Interviewer: The target is bacterial single-stranded DNA-binding protein: MQKGSVNKVVLIGHLGGNPESRFTPSGAAVANFTLATNESWKDSNGEIQDKTEWHRCVMFGKSAELAGDLLKKGQLIYTEGKLQTRNWEDNNGVKRYTTEVVCEQFTMLGRKMESNNSPSQPMNQQNAGPSTEEIDDDLPF

The starting antibody Fv, numbered sequentially along each chain, is: VH: QVQLVQSGAEVKKPGSSVKVSCKASGGFSSNIGISWVRQAPGQGLEWMGGIGLYSKRTNYAQKFQGRVTITADESSAYMELSSLRSEDTAVYYCATEDGYSLTNSLAYWGQGTLVTVSS VL: DIQMTQSPSTLSASVGDRVTITCRASQNIDDELAWYQQKPGKAPNLLIYKASNLHTGVPSRFSGSGSGTEFTLTISSLQPDDLATYYCQQGGNGFTFGQGTKVEVK

Designer: All structures and binding outcomes here are computed, not measured.

Interviewer: Do heavy-chain R to G at position 57 and light-chain N to S at position 53 improve affinity?

Designer: No, predicted affinity is poorer, so the start remains the working design. There, heavy-chain R57 rests against target F23, and light-chain N53 hydrogen-bonds to target N87. Shorter residues may fail to reach these partners, but the variant cannot be placed reliably.

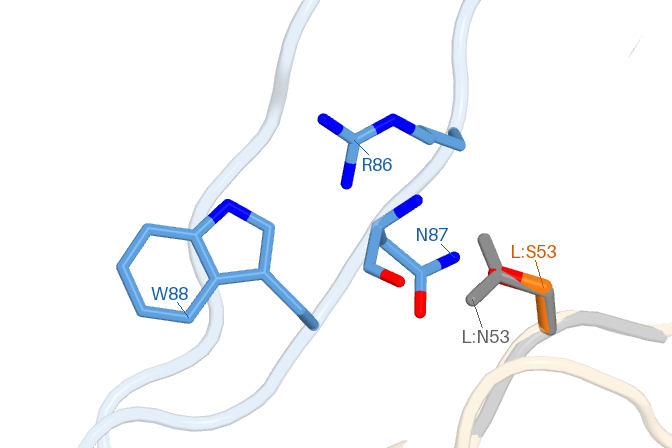
Light-chain N to S at position 53 is overlaid on the earlier pose, with the old side chain gray, the new orange, and target R86, N87 and W88 blue. Here and below, any dashes link polar atoms that lie close in one sampled model; the discussion ignores those that don't recur across predictions.

Interviewer: I'm worried light-chain G to A at position 94 and F to Y at position 95 might wreck binding. Should I be?

Designer: No, they are predicted to enhance it, and both stay. Light-chain A94 grazes target P25 as glycine did, and Y95 keeps a ring against it. Aromatic rings suit proline, but these unchanged contacts don't explain the gain.

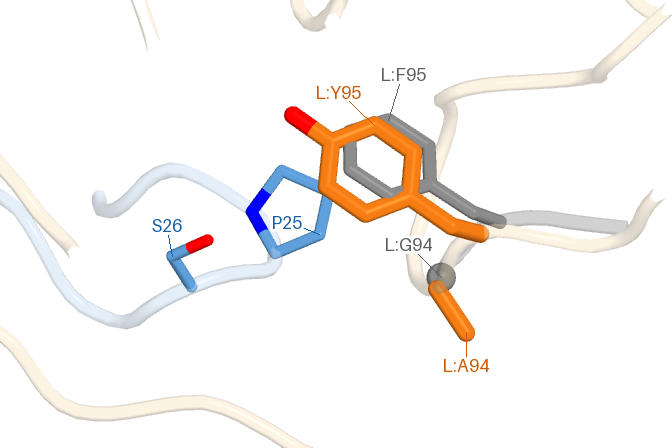
Light-chain G to A at position 94 and F to Y at position 95 appear with target P25 and S26.

Interviewer: Do heavy-chain G to Y at position 50 and Y to F at position 54 leave binding unchanged?

Designer: No, predicted binding drops sharply, and neither is kept. Heavy-chain G50 lies close to target S26, where tyrosine may not fit. Heavy-chain Y54 meets target K62 and E65, charged residues that may prefer its hydroxyl. With no dependable pose, both explanations are inferences.

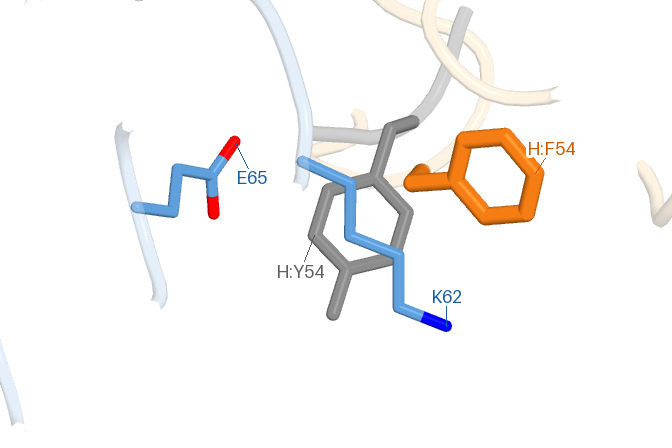
Heavy-chain Y to F at position 54 appears with target K62 and E65.

Interviewer: Do heavy-chain I to V at position 32, S to I at position 101 and L to Y at position 102 give better affinity than the working design has?

Designer: Yes, modelled affinity is better, and all three carry forward. Heavy-chain I101 settles against target Q84, which serine only brushed, while V32 still skims target A28. Heavy-chain L102 lay against target V30, V58 and F60, but Y102 has no consistent partner here. Heavy-chain E97 and Y100 also lose packing against target T24 and K82, respectively. Isoleucine's larger surface may help, though no edit is isolated.

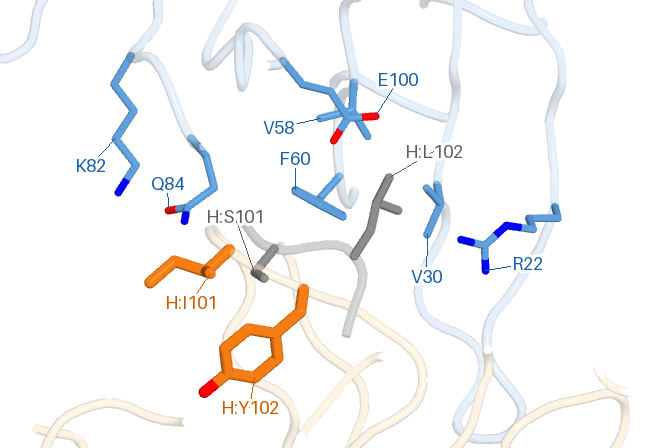
Heavy-chain S to I at position 101 and L to Y at position 102 appear with target V30, V58, F60 and Q84.

Interviewer: Should I worry about heavy-chain G to A at position 50 and I to K at position 101?

Designer: Yes, binding is predicted to worsen, so both are dropped. Heavy-chain K101 keeps only a faint touch on target Q84. Heavy-chain A50 presses on target S26, which loses its hydrogen bonds to heavy-chain S35 and I51. Even an added methyl group may crowd that target loop.

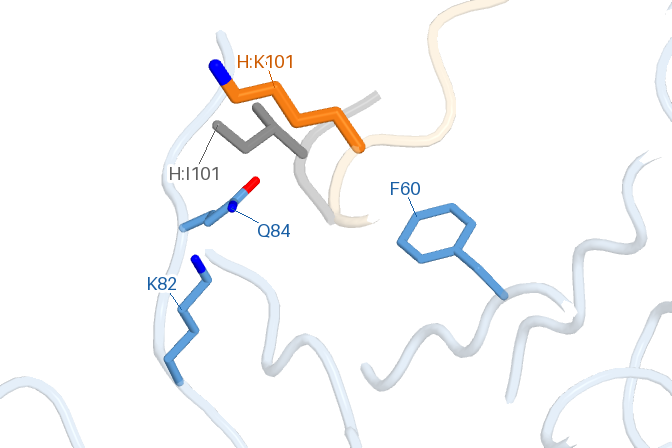
Heavy-chain I to K at position 101 appears with target F60, K82 and Q84.

Interviewer: Is binding unchanged by heavy-chain N to S at position 31 and G to F at position 52, plus light-chain S to D at position 52?

Designer: No, computed binding falls steeply, and the working design stands. In it, heavy-chain N31 contacts target F60, heavy-chain G52 shares a backbone hydrogen bond with target S26, and light-chain S52 hydrogen-bonds to target N87. Phenylalanine could obstruct that close backbone approach, but the variant's placement is too uncertain to tell.

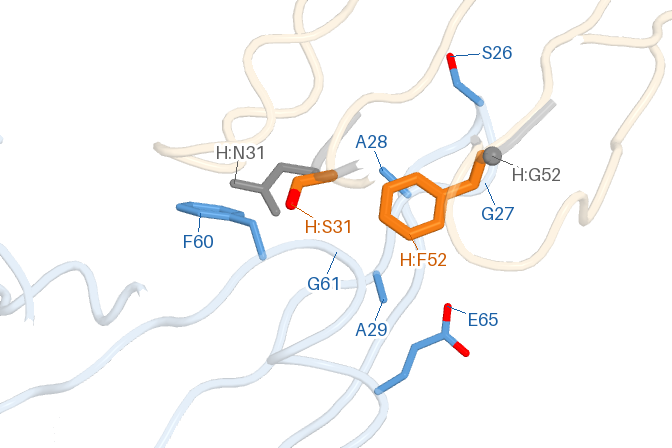
Heavy-chain N to S at position 31 and G to F at position 52 are overlaid on the earlier pose, with target S26, G27 and F60.

Interviewer: Does affinity improve with heavy-chain N to F at position 31, I to Y at position 34 and Y to I at position 100?

Designer: No, predicted affinity is poorer, and none stays. Heavy-chain I100 packs against target K82, which tyrosine only skimmed, but F31 loses steady contact with target F60. Heavy-chain Y34, like isoleucine, hardly meets target S26. Heavy-chain S35 loses its bond to S26, and I101 its packing on target Q84, so the new shapes may shift neighboring residues.

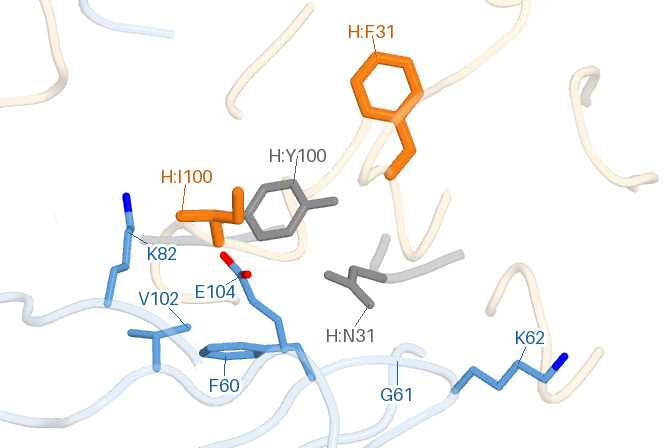
Heavy-chain N to F at position 31 and Y to I at position 100 appear with target F60, G61, K82 and V102.

Interviewer: Could heavy-chain L to I at position 53 and Y to K at position 100 wreck binding?

Designer: They are expected to enhance it, and both join the working design. Heavy-chain position 53 has no stable target contact either way. Heavy-chain K100, like tyrosine, only brushes target F60, K82 and V102, and heavy-chain E97 loses a hydrogen bond to target S26. The contacts leave this improvement unexplained.

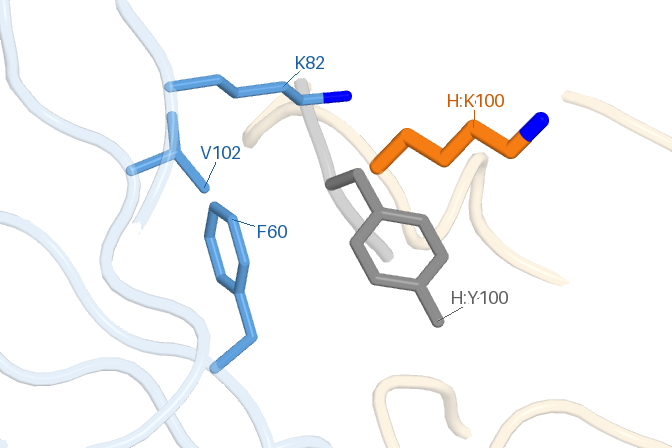
Heavy-chain Y to K at position 100 appears with target F60, K82 and V102.

Interviewer: Do heavy-chain G to L at position 33 and Y to W at position 102 leave binding as it is?

Designer: No, predicted binding is far weaker, so both are discarded. In the working design, heavy-chain Y102 now hydrogen-bonds to target R22 and lies against R22, V30 and F60, while heavy-chain G33 sits by target S26 and A28. Tryptophan lacks the hydroxyl, and either replacement may be too bulky, though no trustworthy pose emerges.

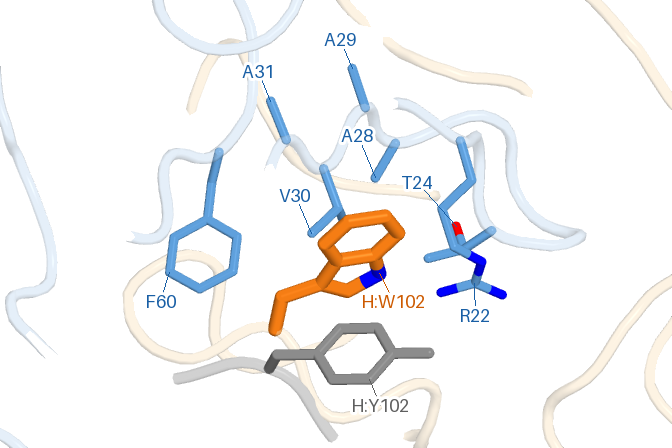
Heavy-chain Y to W at position 102 is overlaid on the earlier pose, with target R22, V30 and F60.

Interviewer: Do heavy-chain G to S at position 52 and light-chain N to F at position 53 give better affinity?

Designer: No, modelled affinity is poorer, and neither carries forward. Heavy-chain S52 keeps the backbone bond to target S26 and leans on target G27, which loses its bond to heavy-chain S55. Light-chain F53 trades hydrogen bonds with target N87 for packing against R86, and light-chain S52 loses its N87 bond too. The added packing seems a poor substitute for those polar contacts.

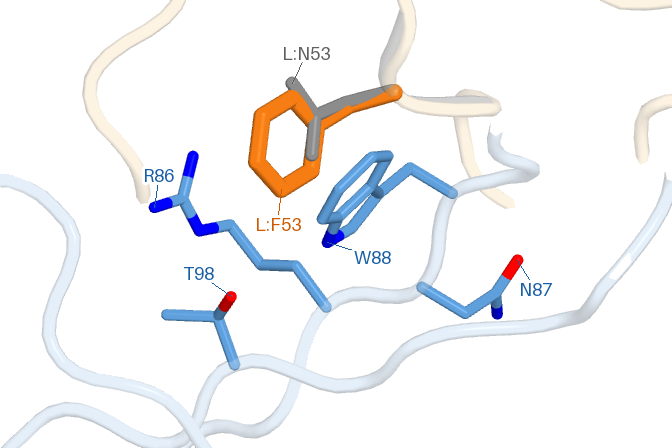
Light-chain N to F at position 53 appears with target R86, N87 and W88, the earlier binder overlaid on the new pose.

Interviewer: Should heavy-chain N to I at position 31 and I to G at position 101 worry me?

Designer: Yes, binding is predicted to worsen greatly, and both are dropped. Heavy-chain I31 loses asparagine's hold on target F60, and G101 has no side chain to lay against target Q84. Heavy-chain Y102 also loses its bond to target R22, perhaps because glycine loosens the binder's loop.

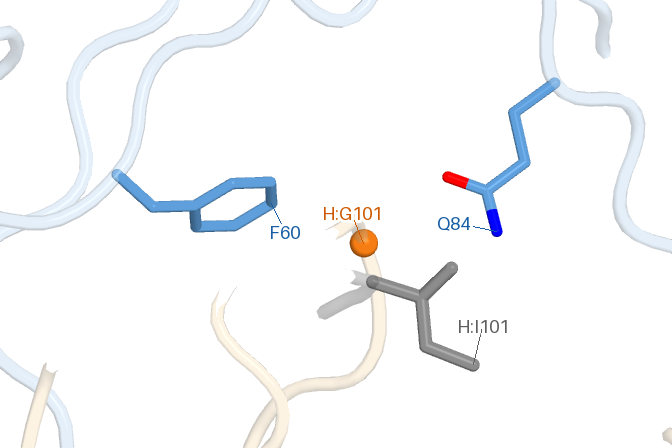
Heavy-chain I to G at position 101 appears with target F60 and Q84.

Interviewer: Does binding stay the same with light-chain S to N at position 52, G to A at position 92 and Y to F at position 95?

Designer: No, computed binding goes down, so the working design stands. Light-chain N52 touches target N87 without serine's hydrogen bond. Light-chain A92 loses a glancing contact with target P25, while F95 still rests on it. The missing bond may matter, but this round also reverses part of an earlier favorable pair.

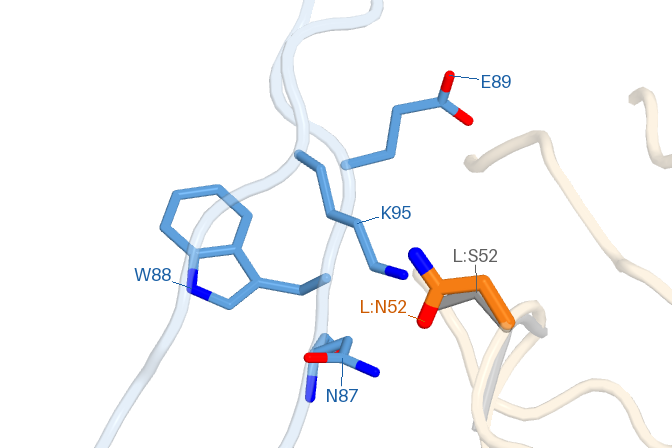
Light-chain S to N at position 52 appears with target N87, W88, E89 and K95.

Interviewer: Do light-chain S to L at position 52 and Y to M at position 95 improve affinity?

Designer: No, predicted affinity is poorer, and neither stays. Light-chain L52 spreads across target N87, W88, E89 and K95, but serine's hydrogen bond to N87 disappears, as does one from light-chain N53. Light-chain M95 still meets target P25, without a ring. Broader contact apparently fails to make up for these losses.

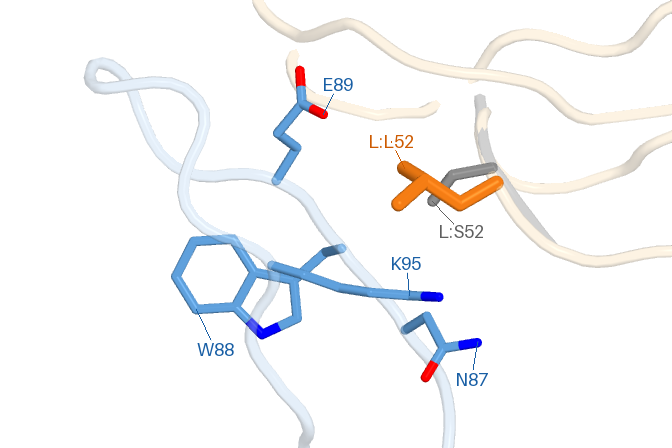
Light-chain S to L at position 52 appears with target N87, W88, E89 and K95.

Interviewer: I'm worried about heavy-chain G to K at position 33, G to S at position 52 and R to S at position 57. Should I be?

Designer: Yes, predicted binding is much worse, and none is kept. Replacing both glycines may crowd target S26, while serine may not reach target F23 as heavy-chain R57 does. The variant has no reliable bound arrangement to confirm either idea.

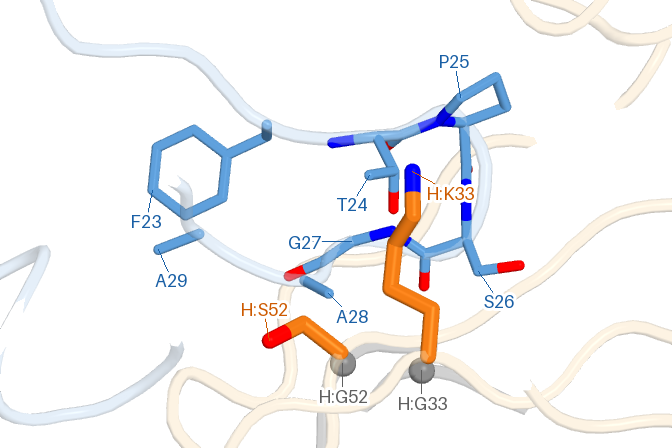
Heavy-chain G to K at position 33 and G to S at position 52 are overlaid on the earlier pose, with target F23 through A29.

Interviewer: Which design comes out best?

Designer: The one from round eight, predicted to bind far better than the start, with moderate confidence in its interface. It carries heavy-chain V32, I53, K100, I101 and Y102, and light-chain A94 and Y95: VH: QVQLVQSGAEVKKPGSSVKVSCKASGGFSSNVGISWVRQAPGQGLEWMGGIGIYSKRTNYAQKFQGRVTITADESSAYMELSSLRSEDTAVYYCATEDGKIYTNSLAYWGQGTLVTVSS VL: DIQMTQSPSTLSASVGDRVTITCRASQNIDDELAWYQQKPGKAPNLLIYKASNLHTGVPSRFSGSGSGTEFTLTISSLQPDDLATYYCQQGGNAYTFGQGTKVEVK

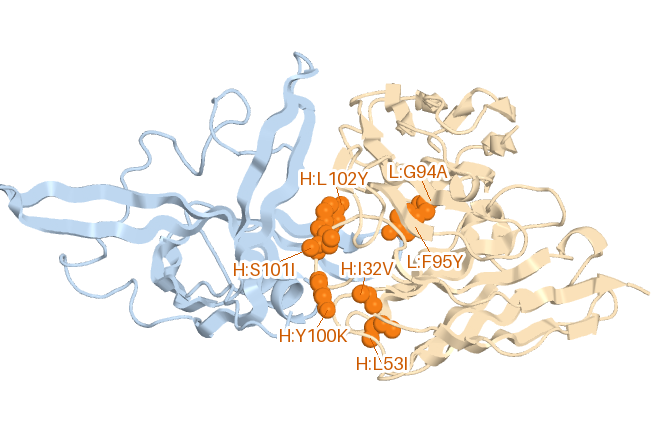
The final complex shows the target in pale blue, the binder in pale orange, and side chains changed from the start as orange spheres.

Interviewer: What does this target want from a binder?

Designer: The predictions favor a close fit around target T24 to G27. Heavy-chain S35, S55, N59 and E97 and the backbones of I51 and G52 supply hydrogen bonds there, while the aromatic heavy-chain W47 and light-chain Y95 meet target P25. Glycines at heavy-chain positions 33, 50 and 52 appear to leave this loop room.

Nearby, they favor heavy-chain residues with matching reach and polarity: long R57 against target F23, compact N31 against F60, Y54's polar ring by K62 and E65, branched I101 against Q84, and Y102 offering a hydrogen bond to R22 and a ring to V30 and F60. At target N87, they favor the small polar light-chain S52 and N53.

They argue against enlarging those glycines, giving up the packing on target Q84, or trading hydrogen bonds to target N87 for hydrophobic bulk. Since every round combines edits, each single-position preference remains an inference.